# Reshaping a Minibinder for a DUF7480 Domain-Containing Protein

## The target and its site

The target is a DUF7480 domain-containing protein from the bacterial genus *Mixta*; the sequence used here may be one domain of it. The binder is a minibinder of 94 residues. Every structure and every binding outcome below was computed, not measured, and any of them may be mistaken.

Target sequence: MNWIRLIYLTVSLVGLTACESSILDIYPANVITVGENVCVLIAAEENEFLNGIQIVEAGQEKEAWRKYFDYQTTKDPIRLYPDRCVPDFGYAWQTGKAYSFLTETFYRDKEKVGGRNFTATFTLYRVDGKLMATRI

Starting binder sequence: SLREQVLEKIEKIEEDLETLKEIRKELPDDEEIQLLADIMYVKLMPQKSILELLYNPKNPSLRSYRDVFARYYKVRREFFAFLALVKRRRKERQ

This is the structural model for those sequences.
Amino acid sequence: MNWIRLIYLTVSLVGLTACESSILDIYPANVITVGENVCVLIAAEENEFLNGIQIVEAGQEKEAWRKYFDYQTTKDPIRLYPDRCVPDFGYAWQTGKAYSFLTETFYRDKEKVGGRNFTATFTLYRVDGKLMATRI
Amino acid sequence: SLREQVLEKIEKIEEDLETLKEIRKELPDDEEIQLLADIMYVKLMPQKSILELLYNPKNPSLRSYRDVFARYYKVRREFFAFLALVKRRRKERQ
């Protein structure tokens, strides 16, 4: 009796967690600083390439800064790596501001289709002259 | 339809962003409100961008309505908490 009840309860809990799987389109990105540069990092996979980025600065009436490519026609797509910054194409960062960085990727792989989306939301500031970024 | 639901959610975020702009103008000297408004802006705007991509996809990225909608509701709950703070600050100024 007692061990049967314990097995029933544990099986029920395992069954519930097994049913929680879903397809994720949106993944977290990390942000660090390297000297005076803002560096967004994503857990890029093999044959994962950049489709575009969007950068939003907090403040009135500023639209997102965007850089996009055409994944179907781009001959030399930018490959992404887990240990390299996502390119920001010379975006002019300002300290004392909050930012959102959206990275959209695509695969060029026979077994993987589509792509992923990564977001980092952070503040950019200085402490004792050193550039710092903190996720929010 | 799911497409109609995406469009409705985009419109709701646009309304939220306009409300945010009004609050920033109403309470310009409240440093806490201004900081929190900046935080809400950078949370709402990317959510709007993601919904726009789901509504009119421009790339091969797979889109999960379930994941995108869950994130939408999470961000809006945070926005409503922010609005509750603003309501309290308005009463304190009366």
């Amino acid at each position: 009796m007692n061990w049967i009840r314990l097995i029933y309860l544990t099986v029920s809990l395992v069954g519930l967690t097994a049913c929680e799987s879903s397809i994720l389109d949106i993944y977290p990105a990390n942000v660090i600083t390297v000297g005076e540069n803002v560096c967004v990092l994503i857990a890029a996979e093999e044959n994962e390439f950049l489709n575009g980025i969007q950068i939003v600065e907090a403040g009135q009436e500023k639209e997102a800064w965007r850089k996009y490519f055409d994944y179907q026609t781009t001959k030399d797509p930018i490959r992404l790596y887990p240990d390299r910054c996502v390119p920001d194409f010379g975006y002019a960062w300002q300290t004392g501001k909050a930012y959102s960085f959206l990275t959209e990727t695509f695969y060029r792989d026979k077994e993987k289709v589509g792509g992923r989306n990564f977001t980092a939301t952070f503040t950019l500031y200085r402490v004792d002259g050193k550039l710092m970024a903190t996720r929010i | 339809s799911l497409r109609e639901q995406v469009l409705e959610k985009i419109e709701k975020i646009e309304e939220d962003l306009e409300t945010l702009k009004e609050i920033r103008k109403e309470l310009p000297d409240d440093e806490e409100i201004q900081l929190l408004a900046d935080i809400m802006y950078v949370k709402l705007m990317p959510q709007k961008s993601i919904l726009e991509l789901l509504y009119n996809p421009k790339n091969p990225s797979l889109r999960s309505y379930r994941d995108v909608f869950a994130r939408y509701y999470k961000v809006r709950r945070e926005f409503f908490a922010f609005l509750a703070l603003v309501k309290r600050r308005r009463k304190e100024r009366q």

The site on the target combines strands with the loops beside them. Its strands offer nonpolar surface at I26, V56, A98, Y99 and L102, with polar or charged residues such as Q54, E104 and T121 among them. Loop residues, including L24 and A58, border this surface.

In the starting model, the binder met the site mainly with helix 2, the following loop and helix 3. From helix 2, V42 packed against the target's A58, A98, Y99 and T121, while I50 packed against I26 and L102. In the loop, N59 and S61 hydrogen-bonded to E104. In helix 3, D67 and R71 reached the target's edge around L24 to I26. Each variant below was built on the best design so far and compared with it.

## 1. L62->G

The first replacement exchanged a leucine for a glycine at the start of helix 3. The L62->G form of the binder was predicted to grip the target far less tightly, so the starting design remained the best so far.

L62 had made only slight contact with the target's D25, V113, G114 and G115. For G62, the prediction gave no dependable placement against the target. Glycine removes the whole nonpolar side chain and makes a helix more flexible, which may have cost more than the few lost contacts suggest.

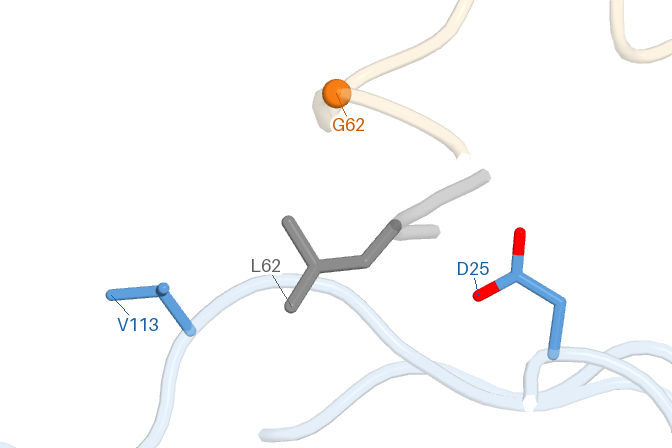
L62->G, with the old side chain in gray, the new one in orange and the target's D25 and V113 in blue, the variant laid onto the earlier design's pose. Only one of the repeated predictions is pictured each time, with dashes for its possible hydrogen bonds; some don't hold up in repeat predictions, and the text doesn't count them.

## 2. D67->V

The next variant replaced an aspartate in helix 3 with valine. D67->V and its predicted consequence for complex formation with the target: a large loss. The starting design was kept.

The side chain of D67 had hydrogen-bonded to the target's backbone at D25 and I26, and it had also packed against L24. V67 kept the packing on L24 but lost both hydrogen bonds. Valine is nonpolar and cannot replace them, a likely reason for the drop.

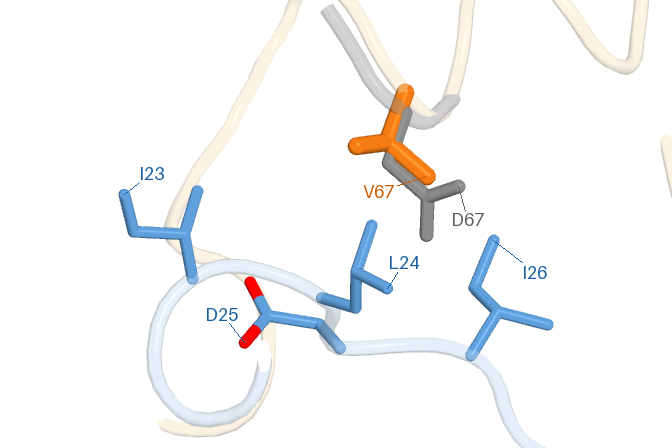
D67->V, shown with the target's I23, L24, D25 and I26.

## 3. D67->W

At the same position, the starting aspartate was now replaced with tryptophan. Here is the call for D67->W: predicted binding was down, and by a wide margin. The starting design stayed in place.

The contacts at stake were again the hydrogen bonds to the backbone of D25 and I26 and the packing on L24. W67 had no reliably predicted position at the interface. Tryptophan is much larger than aspartate and carries no negative charge, so it probably suited neither the space nor the exposed backbone.

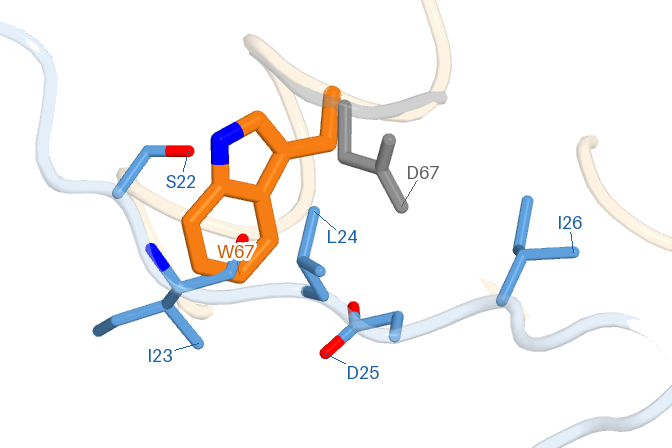
D67->W, the variant laid onto the earlier design's pose, with the target's S22, I23, L24, D25 and I26.

## 4. D67->E

This variant kept the negative charge at position 67 but lengthened the side chain. The D67->E form of the binder was predicted to grip the target far less tightly, and the starting design was retained.

E67 still packed against the target's L24, yet the hydrogen bonds to the backbone of D25 and I26 were gone. Charge alone was evidently not enough in this model. The extra length of glutamate may have prevented it from taking aspartate's place.

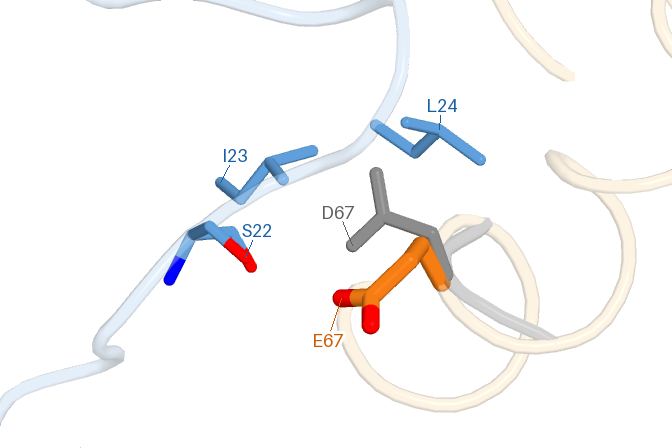
D67->E, the old binder laid onto the new pose, with the target's S22, I23 and L24.

## 5. R63->Y

Attention moved to position 63, near the start of helix 3, where arginine was replaced with tyrosine. R63->Y and its predicted consequence for complex formation with the target: a large loss. The best design so far was still the starting one.

R63 had used its backbone, not its side chain, to hydrogen-bond to the target's D25. Y63 had no trustworthy predicted placement. The replacement exchanged a long, positively charged side chain for an aromatic one, but the listed contact did not involve that side chain and so does not explain the result.

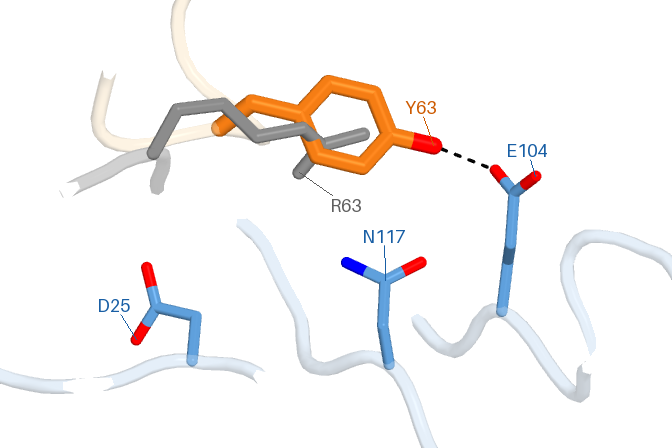
R63->Y, shown with the target's D25, E104 and N117.

## 6. V42->I

In helix 2, valine was replaced with isoleucine, a nonpolar residue only slightly larger. Here is the call for V42->I: predicted binding was down, again by a wide margin. The starting design was carried forward.

V42 had packed against the target's A58, A98, Y99 and T121. I42 could not be placed with confidence. Since both residues are nonpolar, size is the clearest difference, and the pocket around V42 may have had little room for more bulk.

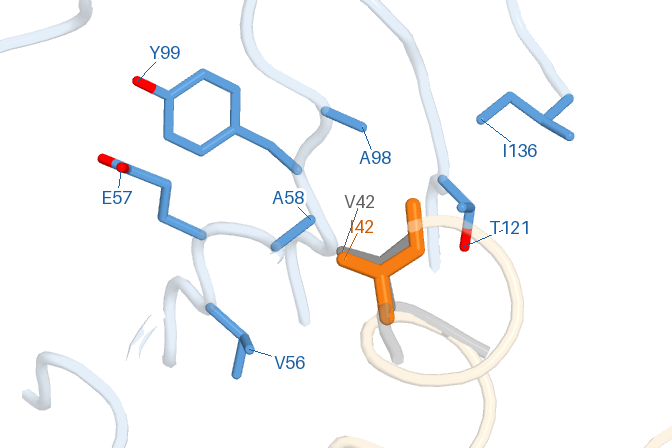
V42->I, shown with the target's V56, E57, A58, A98, Y99, T121 and I136.

## 7. R71->I

Farther along helix 3, an arginine was replaced with isoleucine. The R71->I form of the binder was predicted to grip the target far less tightly, leaving the starting design as the reference.

R71 had packed against the target's I26, and its side chain had hydrogen-bonded to the backbone of that same residue. I71 had no well-supported position in the predicted complex. Isoleucine could in principle pack on I26, but it lacks arginine's charge and hydrogen-bonding ability, which probably mattered here.

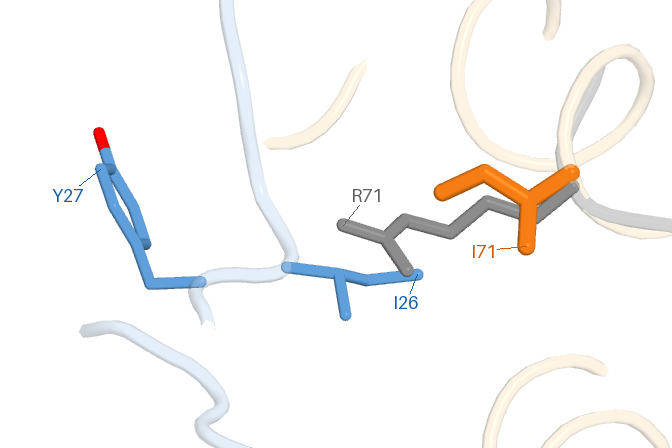
R71->I, the variant laid onto the earlier design's pose, with the target's I26 and Y27.

## 8. R63->F

Position 63 was revisited, this time with phenylalanine in place of the arginine. R63->F and its predicted consequence for complex formation with the target: a large loss. The starting design was kept once more.

The contact beforehand was the backbone hydrogen bond from R63 to the target's D25, and F63 had no dependable placement. Like tyrosine, phenylalanine brings an aromatic ring and removes the positive charge. Either feature may have been unwelcome, although the contacts do not show which.

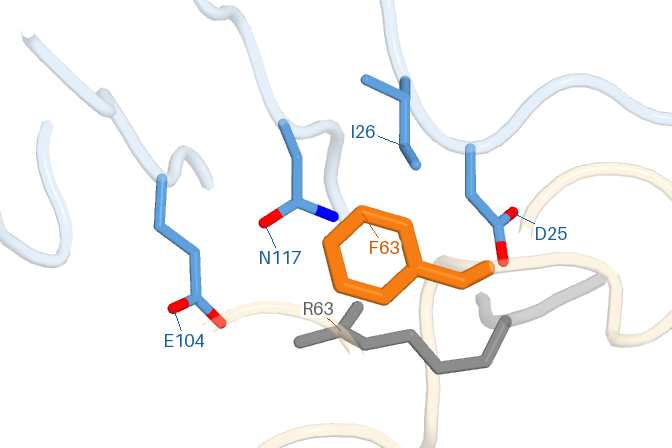
R63->F, the variant laid onto the earlier design's pose, with the target's D25, I26, E104 and N117.

## 9. P57->M

The loop between helices 2 and 3 was altered next, with methionine replacing a proline. Here is the call for P57->M: predicted binding was up, by a plain margin. This variant became the best design so far.

P57 had made no lasting contact with the target, whereas M57 packed against S22, I23 and L24. The long, nonpolar methionine side chain offers a reasonable explanation. The binder also shifted in its predicted pose: N59 packed on S21, and the backbones of N59 and S61 both hydrogen-bonded to the backbone of S22. In exchange, P60 lost its packing on Y71, S61 its hydrogen bond to E104, and R63 its backbone hydrogen bond to D25.

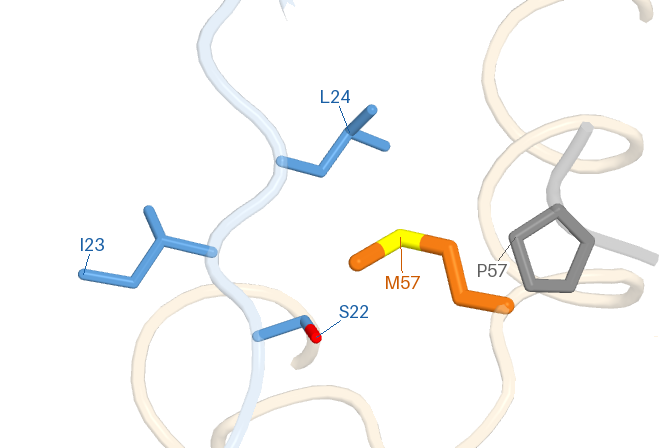
P57->M, the old binder laid onto the new pose, with the target's S22, I23 and L24.

## 10. R24->F/S61->D

Two replacements were added to the P57->M design, one in helix 1 and one in the loop. The R24->F/S61->D form of the binder was predicted to grip the target far less tightly, so P57->M remained the best design so far.

R24 had only brushed the target's G59, while F24 packed on Q60. S61 had hydrogen-bonded to the backbone of S22 through both its own backbone and its side chain. D61 kept the backbone pairing, gained a hydrogen bond to S21 and packed on I23. These contacts do not account for the loss, and the two replacements cannot be judged separately.

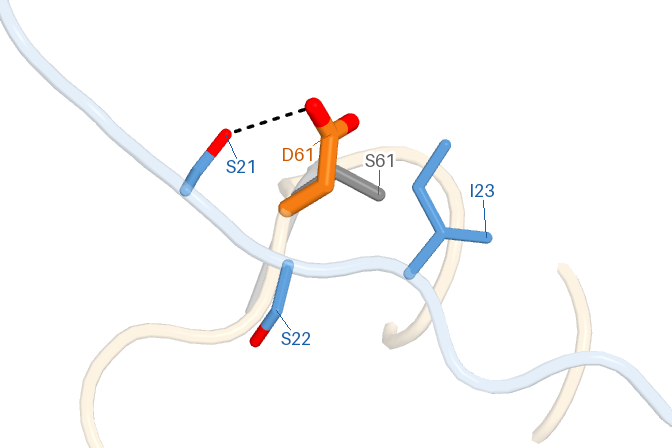
S61->D, shown with the target's S21, S22 and I23.

## 11. D38->W/R71->Y

This variant placed aromatic residues at two positions, one in helix 2 and the other in helix 3. D38->W/R71->Y and its predicted consequence for complex formation with the target: a large loss. The P57->M design was retained.

D38 had packed on the target's A58 and R71 on I26. Neither W38 nor Y71 was placed reliably. Both replacements added an aromatic ring and removed a charge, which may have disturbed the fit, but the pair does not reveal which one did the harm.

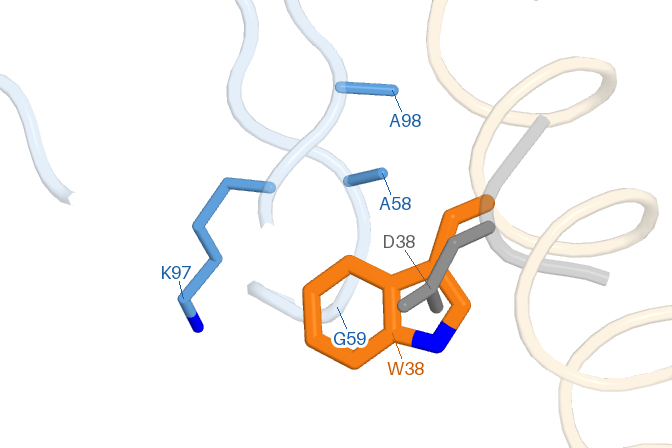
D38->W, shown with the target's A58, G59, K97 and A98.

## 12. L17->V

In helix 1, leucine was replaced with the slightly smaller valine. Here is the call for L17->V: predicted binding was flat. With no clear advantage, the change was not carried forward.

Neither L17 nor V17 made a lasting contact with the target. A small change between nonpolar residues away from the interface would be expected to matter little, in keeping with this result.

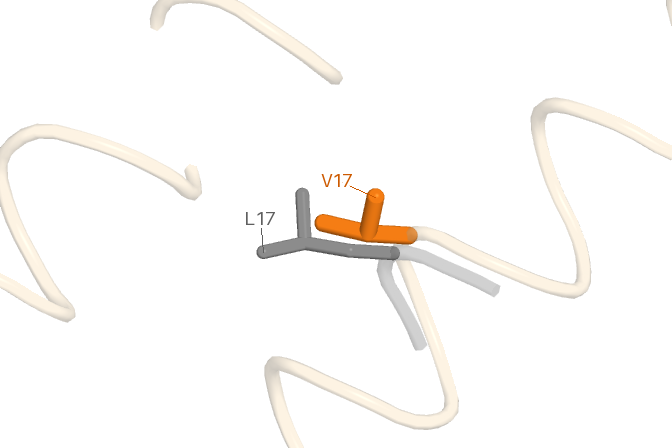
L17->V, where no target residue is close enough to be drawn.

## 13. S61->G

The loop serine was now replaced on its own, with glycine. The S61->G form of the binder was predicted to grip the target less tightly, a plain loss, and P57->M remained the best design so far.

G61 kept the backbone-to-backbone hydrogen bond with the target's S22 but lost the one made by the serine side chain. Nearby, N59 no longer packed on S21. Glycine's added flexibility may have left this loop less well held.

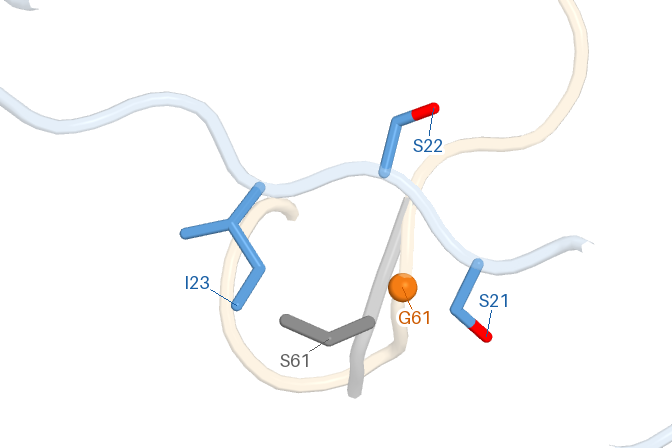
S61->G, shown with the target's S21, S22 and I23.

## 14. R63->K

Position 63 returned with lysine, which retains a positive charge. R63->K and its predicted consequence for complex formation with the target: no real difference. The change was left out of the best design so far.

In the shifted pose brought by M57, R63 no longer made a lasting contact with the target, and K63 made none either. The similar size and charge of the two residues fit the unchanged prediction.

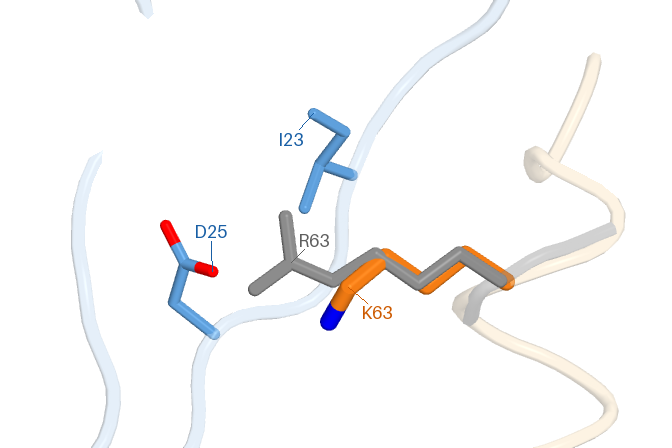
R63->K, shown with the target's I23 and D25.

## 15. D38->N/M45->A

Two helix 2 residues were replaced together, aspartate with asparagine and methionine with alanine. Here is the call for D38->N/M45->A: predicted binding was down, by a plain margin. The P57->M design was kept.

The same partners appeared before and after: residue 38 packed on the target's A58 and residue 45 on V56. Alanine is much smaller than methionine and probably covered V56 less well. The loss of charge at position 38 could also have contributed, and this variant cannot separate the two.

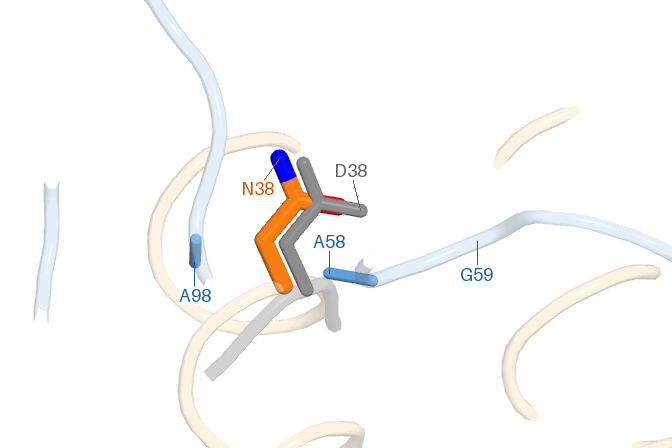
D38->N, shown with the target's A58, G59 and A98.

## 16. R71->H

Histidine was next to replace the arginine at position 71. The R71->H form of the binder was predicted to grip the target far less tightly, and P57->M continued as the best design so far.

R71 had packed on the target's I26, while H71 made no lasting contact. R63 gained a salt bridge with the target's D25, but this did not rescue the prediction. Histidine is shorter than arginine, which may be why the contact with I26 disappeared.

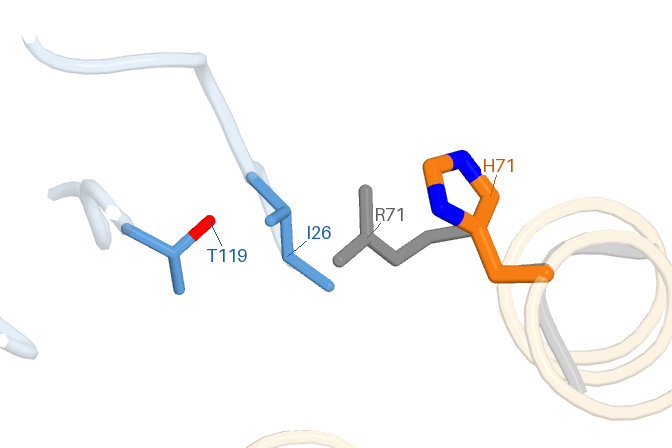
R71->H, shown with the target's I26 and T119.

## 17. L53->K/S61->A

This variant joined a lysine near the end of helix 2 to an alanine in the loop. L53->K/S61->A and its predicted consequence for complex formation with the target: a plain gain. Both replacements joined P57->M in the new best design so far.

L53 had packed on the target's L24 and E104. K53 still packed on L24, formed a salt bridge with E104, and both packed on and hydrogen-bonded to N117. Its positive charge suits the acidic E104. A61 kept only the backbone pairing with S22, so the serine side chain's hydrogen bond was evidently dispensable in this combination. How much each replacement contributed remains unknown.

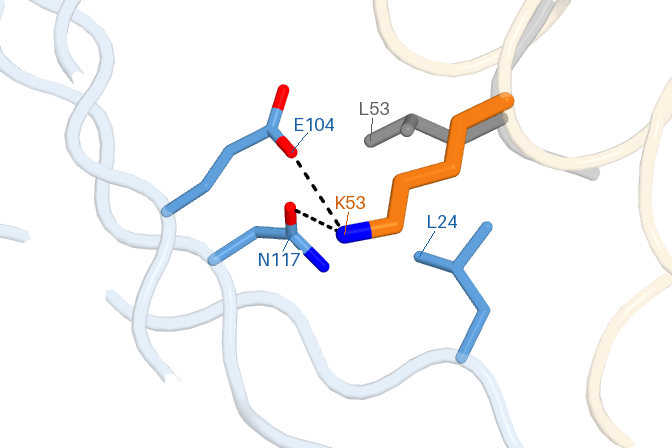
L53->K, shown with the target's L24, E104 and N117.

## 18. E22->K

In helix 1, a negatively charged glutamate was replaced with a positively charged lysine. Here is the call for E22->K: predicted binding was flat. The best design so far was left unchanged.

Neither E22 nor K22 made a lasting contact with the target, so even a reversal of charge had little visible effect. Elsewhere, the side chain of N59 gained a hydrogen bond to the backbone of E20, with no accompanying gain in predicted binding.

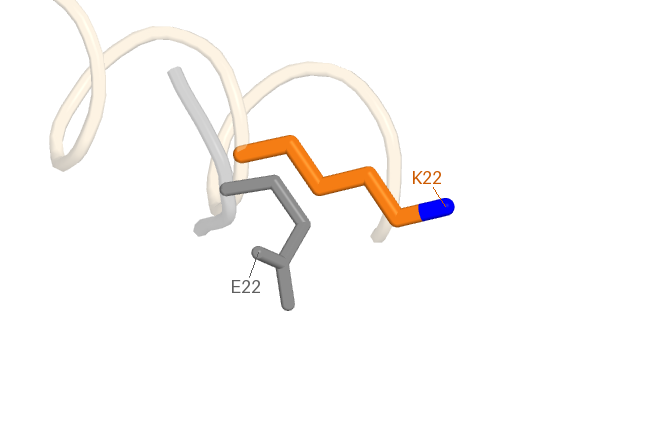
E22->K, where no target residue is close enough to be drawn.

## 19. P46->L

The last replacement exchanged a proline in helix 2 for leucine. The P46->L form of the binder was predicted to grip the target more tightly, by a plain margin, and it became the best design so far.

P46 had packed on the target's S100; L46 packed on both S100 and T119. Leucine's larger nonpolar side chain probably accounts for the wider contact. N59 again hydrogen-bonded to the backbone of E20, while K53 lost its hydrogen bond to N117 but kept its salt bridge with E104.

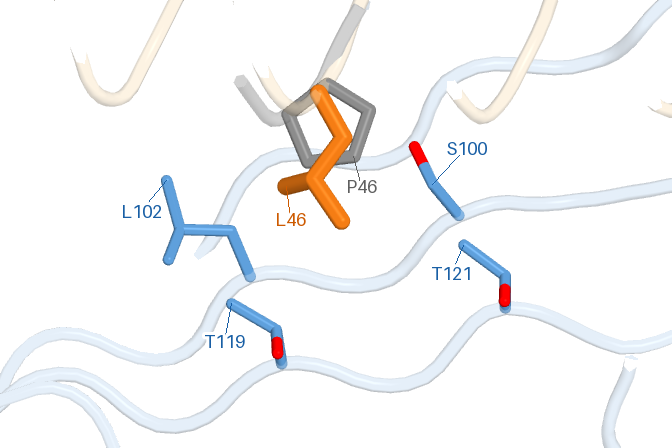
P46->L, shown with the target's S100, L102, T119 and T121.

## The final design

The overall best design carried P46->L, L53->K, P57->M and S61->A, and its predicted binding was far better than that of the starting design.

Final binder sequence: SLREQVLEKIEKIEEDLETLKEIRKELPDDEEIQLLADIMYVKLMLQKSILEKLYNMKNPALRSYRDVFARYYKVRREFFAFLALVKRRRKERQ

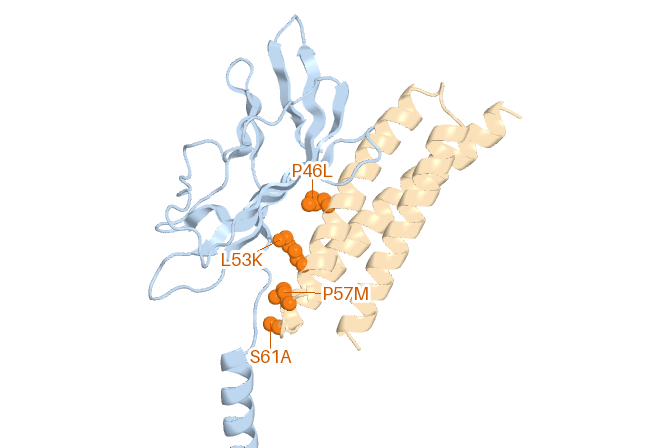
The whole final complex, with the target in pale blue, the binder in pale orange and the side chains that differ from the start as orange spheres.

## What this target wants from a binder

The predictions favor a nonpolar face on helix 2, fitted closely to the target's strands. At position 42, valine suited the surface around A58, A98 and Y99, and even isoleucine was too much of a change. Leucine at 46 was favored for its reach across S100 and T119. Methionine at 45 covered V56 and is best kept, though the evidence against alanine came mixed with a change at 38.

Near the end of that helix, the predictions favor lysine at 53, where it can pair with the target's acidic E104. This lesson is provisional, because lysine arrived together with alanine at 61. In the loop, methionine at 57 was favored for covering S22, I23 and L24. Alanine at 61 was accepted in a winning pair, whereas glycine lost on its own and aspartate lost alongside another change.

In helix 3, arginine at 71 appears valuable beside I26: isoleucine and histidine both lost heavily, as did tyrosine in a double variant. Position 63 favored a positive charge over an aromatic ring, although lysine was tested only after the pose had shifted. Aspartate at 67 outperformed valine, tryptophan and glutamate in the starting pose, but it was not among the final design's listed contacts, so its role there is less certain. Leucine at 62 should not be reduced to glycine.

The predictions therefore advise against extra bulk at 42, aromatic residues at 63, and the loss of arginine at 71. Helix 1 offered little leverage at positions 17 and 22, where replacements away from the target changed almost nothing.